# A nanobody against a DUF1659 protein

One leucine on the target's helix is met by three aromatic side chains of the starting nanobody. Beside that helix runs a strand, which the nanobody's CDR3 loop joins through backbone hydrogen bonds. The target is a DUF1659 domain-containing protein from Clostridium tyrobutyricum, possibly a single domain of it.

Target sequence: MAAVSTKVSSSLVVKVKTGVAENGDDIMKKFTVGSLVLDAQAQDILDVALGLNEVLQYPVSEIDKVDHSDVTNG

Starting nanobody: QVQLVESGGGVVQPGRSLRLSCAASGSISSFYGIGWYRQAPGKQRELVASIRIISEITNYADSVKGRFTISRDNSKNTMYLQMNSLKPEDTAVYYCYAAKLPDKRKRPLSGRFYWGQGTQVTVSS

Predicted starting complex, target first:
Amino acid sequence: MAAVSTKVSSSLVVKVKTGVAENGDDIMKKFTVGSLVLDAQAQDILDVALGLNEVLQYPVSEIDKVDHSDVTNG
Amino acid sequence: QVQLVESGGGVVQPGRSLRLSCAASGSISSFYGIGWYRQAPGKQRELVASIRIISEITNYADSVKGRFTISRDNSKNTMYLQMNSLKPEDTAVYYCYAAKLPDKRKRPLSGRFYWGQGTQVTVSS
């Protein structure tokens, strides 16, 4: 029996810059915003991030679509 | 890697005008969208104006409609915010941004935002 990977959900992970360290490096934080429909397009991801820029304390630097999959014996 | 640099901020009297500029280190024609946010001390960041690069659809916050105009000059890789009839409540740091679509060849799909360092606008009452 071969293993089967089935995508079951997607999450948005947001990264924000919260400051600059004394040595000049960016201070970053990340957090998960919620679940997305599995077929969300790249443009939808950016539209969500644009909306988040008004409600988050810090502006969005990067937004990732992270897929979650079940691995089972087929 | 894209850098954005704002200029044109300053101190003005109510009713006057300012034009903000945002110069990009690369071609702005490659972005999905560009625009301006502002943030007053102790307040949340507010979208002021945005423009979609290909469709050229603009969006404005209700508080600035009819007074502010976003525009761009692709040959100079610069976008502008014309701010007319300024009010004390327009006082804020203004940030330009550019949003880039994810590289579809990479995982995870990762959208990127580039932000300027901000320029202060102060409207003294």

Every structure and every change in binding described here is computed, and none is measured. Numbering runs sequentially along each chain and follows no antibody scheme. Each round mutates the reference, meaning the best nanobody so far, and is compared with it.

## The helix and the neighboring strand

What does Y97→N do at the base of the nanobody's CDR3? It is predicted to diminish binding. The tyrosine rests against the target's helical leucine, L50, while the asparagine variant yields no reliable pose. A short polar amide is probably a poor substitute for a ring beside this hydrophobic side chain.

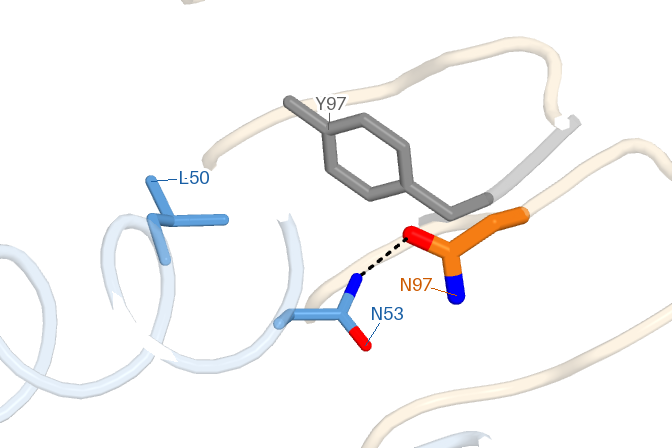
Y97→N near target L50 and N53, with the old side chain gray, the new one orange and target residues blue. Each close-up shows one of several predicted models, with close polar atoms joined by dashes; the description keeps to bonds found in a majority of the models.

How does S110→T fare, further along CDR3? It is predicted to be tolerated, with no real gain, so the reference stands. Serine hydrogen-bonds to the target's E62 and D64. Threonine keeps the bond to D64 and lies against both acids, apparently an even trade.

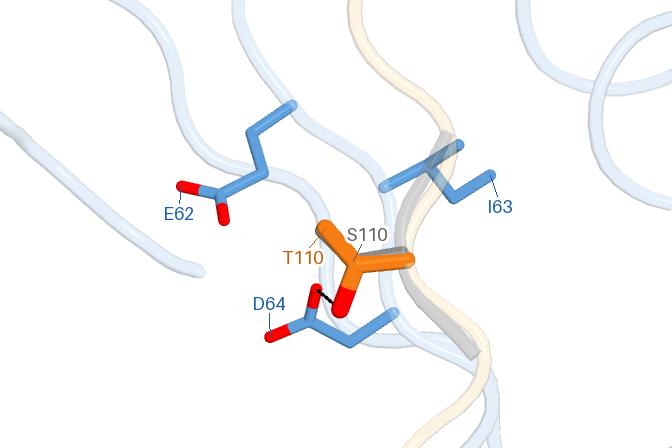
S110→T beside target E62, I63 and D64.

What follows from K100→Q + L101→N + R112→M, all in CDR3? The combination comes out behind in the prediction and cannot be placed with confidence. In the reference, K100 grazes the target's L46, L101 covers its A42 and L46, and R112 forms a salt bridge with its E62. Losing hydrophobic cover or the charge pair could each matter, but the effects cannot be separated.

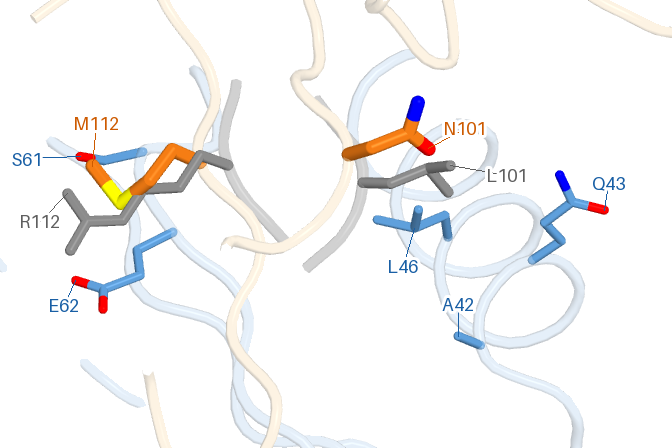
R112→M and L101→N with target A42, L46 and E62.

And if CDR3 receives Y97→D + L101→A + L109→G? This is predicted to be severely damaging, and no trustworthy pose emerges. The original side chains lie against the target's L50, A42, L46 and K65. All three shrink, and one brings a charge toward the leucine, so lost packing is a plausible shared cause.

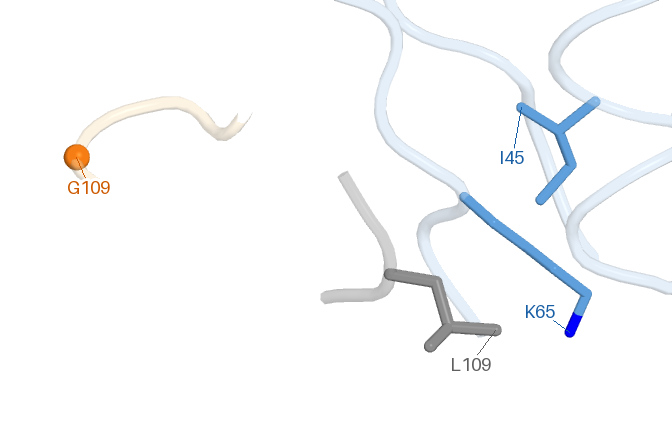
L109→G near target I45 and K65, with the variant laid onto the earlier pose.

What about Y97→H alone? It comes out far behind in the prediction, again without a dependable pose. Histidine has a ring, but a smaller and more polar one. Together with the asparagine result, this suggests that the target's L50 suits tyrosine's broader hydrophobic face.

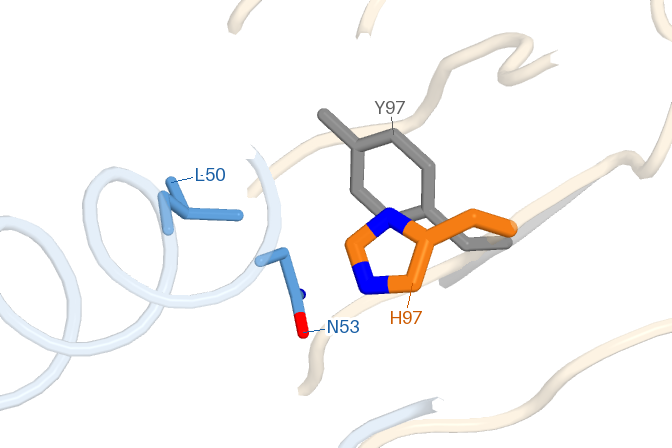
Y97→H next to target L50 and N53.

## The CDR loops along both surfaces

How does CDR3 respond to P102→E? Predicted binding is essentially unchanged, and the mutation is not kept. Proline touches the target's A42, whereas glutamate finds no lasting partner. Elsewhere, the nanobody's Y97 loses the target's L50 as R52 picks it up, and the nanobody's Y37 moves its hydrogen bond from the backbone of L50 to that of N53. These exchanges may roughly cancel.

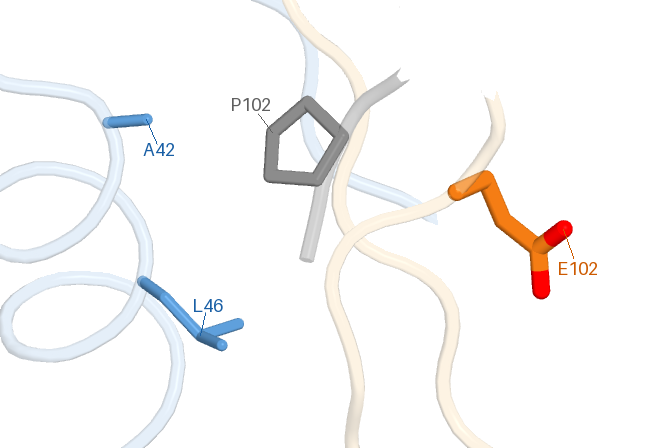
P102→E near target A42 and L46.

What happens when Y32→R + L101→V + L109→T alters CDR1 and CDR3 together? The set is predicted to boost binding and becomes the reference. Y32 lies against the target's Q43 and L46, but arginine only brushes L46. Valine makes lighter contact with A42 and L46 than leucine does, and threonine gives up packing against the target's K65 while keeping the backbone bond to it. The nanobody's Y37 gains a hydrogen bond to the target's N53. These mostly lighter contacts do not explain the gain, and no single mutation can claim it.

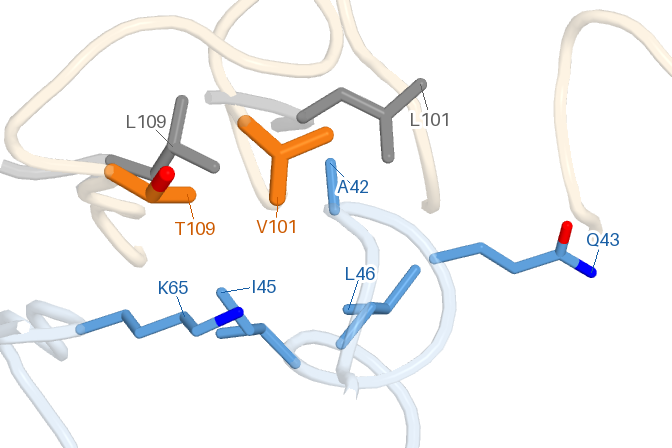
L109→T and L101→V with target A42, L46 and K65.

Where does S110→R leave this reference? The variant comes out ahead in the prediction and takes its place. Like serine at this stage, arginine sits against the target's D64. The nanobody's P102 now reaches the target's I45, I63 and D64, although its F113 loses L46. A positive side chain plausibly suits this acidic strand, but no salt bridge appears here yet, and the gain may come from how the loop settles.

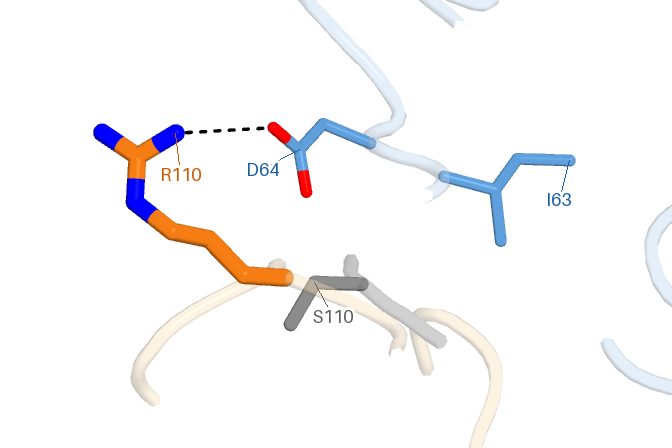
S110→R beside target I63 and D64.

## Where helix and strand meet

What is the effect of A99→M, early in CDR3? It is predicted to be damaging. Alanine hardly reaches the target's L46, while methionine presses against both L46 and L50. The pose shifts, however, and the nanobody's framework residue Y37 trades its hold on L50 and its bond to N53 for bonds to the target backbone at N53 and E54. The extra bulk seems to displace a better arrangement.

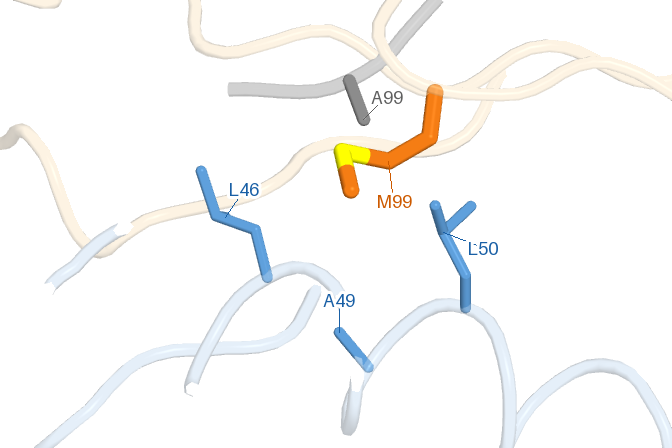
A99→M facing target L46, A49 and L50.

How does the small mutation G111→A in CDR3 turn out? It is predicted to weaken binding. Glycine makes backbone hydrogen bonds with the target's I63 and D64. Alanine keeps the I63 bond and touches L46, but the D64 bond goes, the pose moves and the nanobody's Y37 again leaves L50. Even a methyl group appears to be too much here.

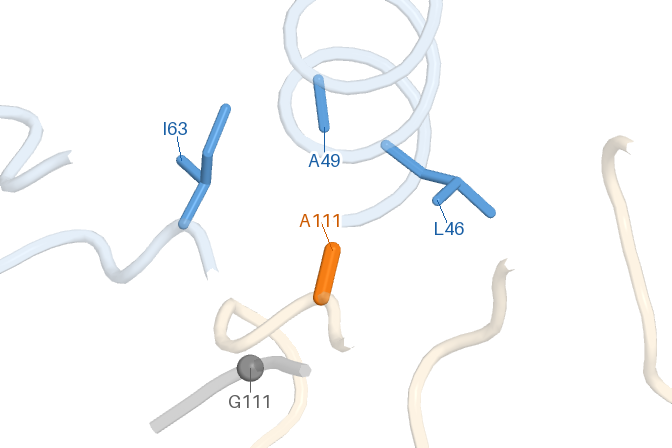
G111→A with target L46, A49 and I63.

What comes of R52→F + G111→S + F113→L, spanning CDR2 and CDR3? Predicted binding falls sharply, with no credible pose. In the reference, R52 touches the target's Q43, and F113 nestles among its A49, L50 and V60 while pairing backbones with S61. Serine could crowd position 111 as alanine seems to, and leucine could underfill the phenylalanine's space, but neither is tested alone.

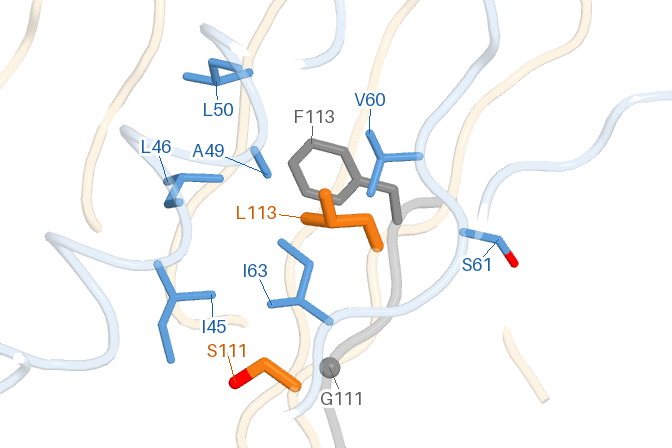
F113→L and G111→S among target A49, L50, V60 and I63.

How does F113→W do by itself? It comes out behind in the prediction. Tryptophan keeps the phenylalanine's contacts and adds packing against the target's L46 and S61, while the nanobody's R110 ends up near the target's like-charged K15. The larger ring may fit less comfortably despite touching more of the surface.

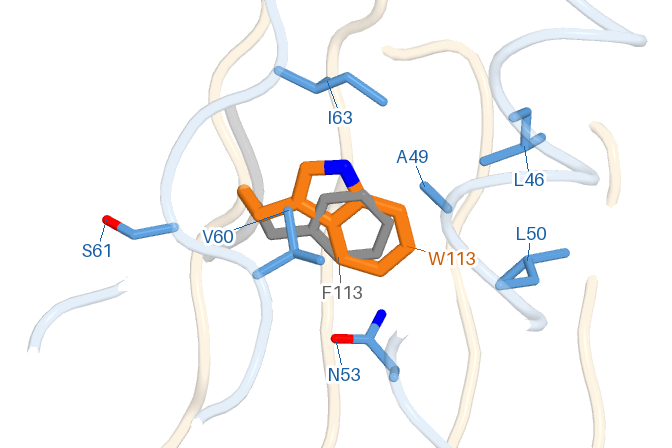
F113→W among target L46, A49, L50 and V60.

What about G33→E + T109→V + F113→W, which adds mutations in CDR1 and CDR3 to that tryptophan? The trio is predicted to be highly damaging and has no convincing pose. In the reference, G33 skims the target's L46, and T109 skims its D64 and K65. The loss exceeds that of tryptophan alone, so the other mutations probably contribute, perhaps by bringing an acid close to the hydrophobic L46.

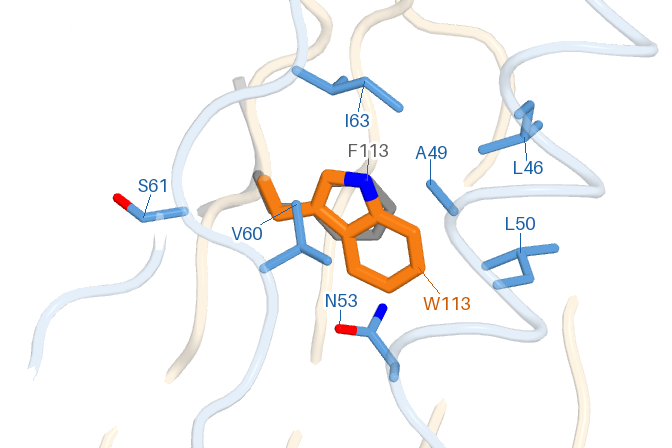
F113→W near target A49, L50 and V60, with the variant laid onto the earlier pose.

And F113→Y, which adds just a hydroxyl? It is predicted to diminish binding greatly. Tyrosine hydrogen-bonds to the backbone of the target's L46 and keeps the S61 pairing, but no longer packs against L50. The nanobody's L47 also loses that leucine, and its P102 loses the target's I45 and I63. The new bond apparently cannot repay the disturbed hydrophobic packing.

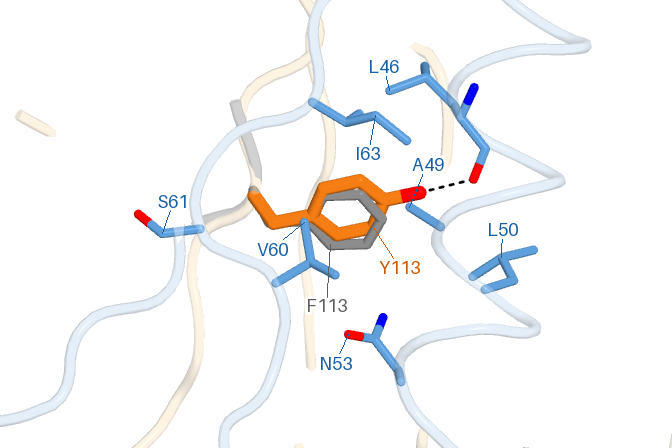
F113→Y among target L46, A49, L50 and V60.

What does A99→K bring? A large drop in predicted binding, and a pose too uncertain to interpret. Alanine sits at the edge of the target's L46. Lysine is long, like the methionine tried earlier, and would also carry a charge toward the helix's leucines, which may explain its greater cost.

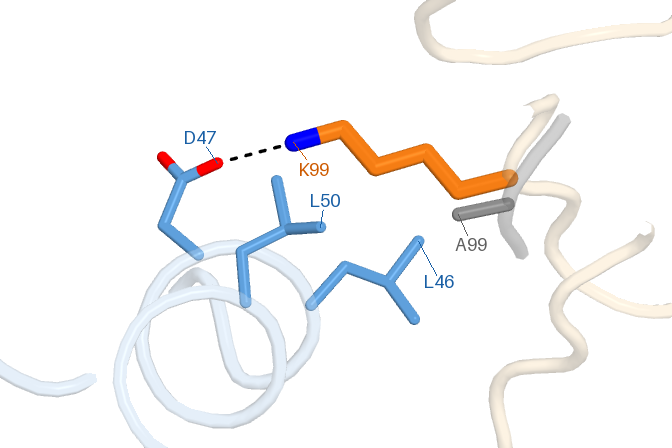
A99→K near target L46, D47 and L50.

## The margins of the CDR3 contact

How is R112→N received? It comes out well behind in the prediction. Arginine has by now lost its starting salt bridge and, like asparagine, makes only glancing contact with the target's S61 and E62. Yet the pose shifts, and the nanobody's Y37 comes off the target's L50. Local contacts do not explain so large a loss, though positive charge near the acidic strand may matter.

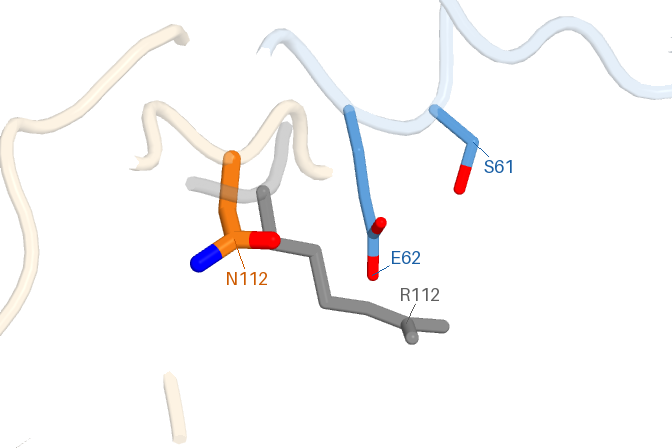
R112→N beside target S61 and E62.

What does P108→L do in CDR3? It is predicted to be advantageous and is carried forward. Neither proline nor leucine holds a steady contact with the target at this stage. Elsewhere, the nanobody's D103 meets the target's A42, and its R110 gains a salt bridge with E62, despite also approaching K15. Releasing proline's backbone constraint may let the loop seat itself better.

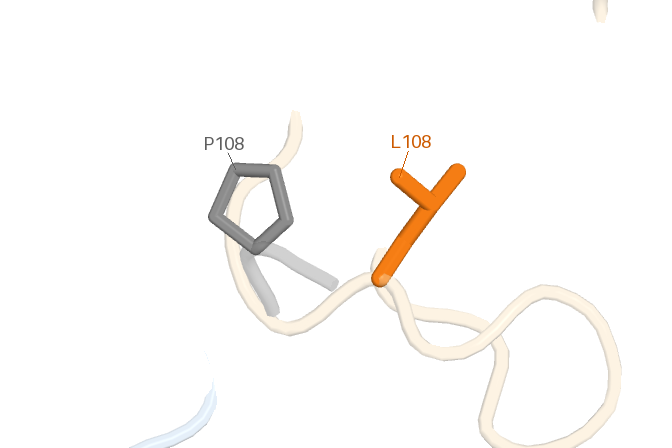
P108→L with the old binder laid onto the new pose and no target residue close enough to draw.

How does K100→H compare, also in CDR3? It is predicted to cut binding substantially. Lysine lightly touches the target's I63, and histidine lightly touches L46 instead. The pose shifts, and the nanobody's Y37 once more loses L50 and bonds to the target backbone at N53 and E54. Such faint contacts at position 100 leave the cause unclear, but an effect on loop shape is possible.

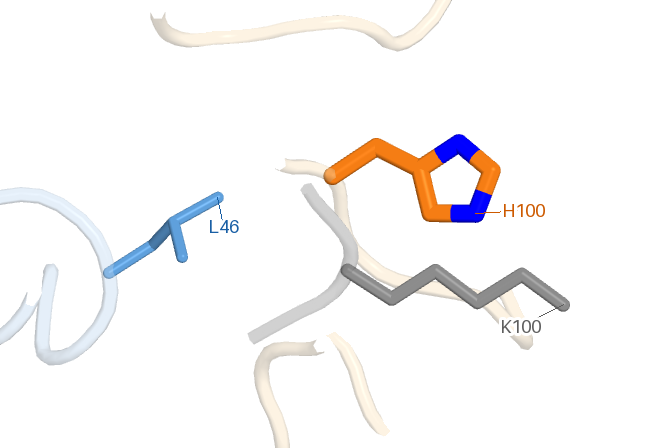
K100→H near target L46.

## What this target wants

The best design carries Y32→R + L101→V + P108→L + L109→T + S110→R. It comes out far ahead of the start in the prediction, with a confidently modelled interface.

Final nanobody: QVQLVESGGGVVQPGRSLRLSCAASGSISSFRGIGWYRQAPGKQRELVASIRIISEITNYADSVKGRFTISRDNSKNTMYLQMNSLKPEDTAVYYCYAAKVPDKRKRLTRGRFYWGQGTQVTVSS

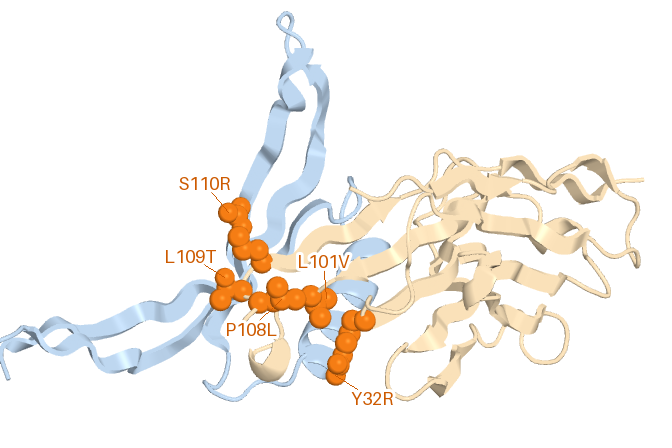
The whole final complex, with the target pale blue, the nanobody pale orange and the side chains that differ from the start as orange spheres.

On the helix, the predictions favor hydrophobic cover for the target's L50, supplied by the nanobody's Y37, L47, Y97 and F113. Tyrosine outperforms smaller polar residues at 97, and phenylalanine outperforms both larger aromatics at 113. The nanobody's V101 and P102 cover the patch around the target's I45. Its R45 and W115 grip the region from N53 to V60, though neither is varied.

Along the strand, the predictions favor keeping the backbone pairing of the nanobody's T109, G111 and F113 with the target's K65, I63 and S61. They prefer arginine at 110, which finally forms salt bridges with the target's E62 and D64. They also prefer leucine to proline at 108 and favor keeping K100 and R112, although these three make little or no direct contact.

The predictions disfavor added bulk at the nanobody's A99 and G111, a hydroxyl on F113, and shifts of the whole pose that pull Y37 off the target's L50. An extra contact tends not to pay when it unsettles the packing around that leucine.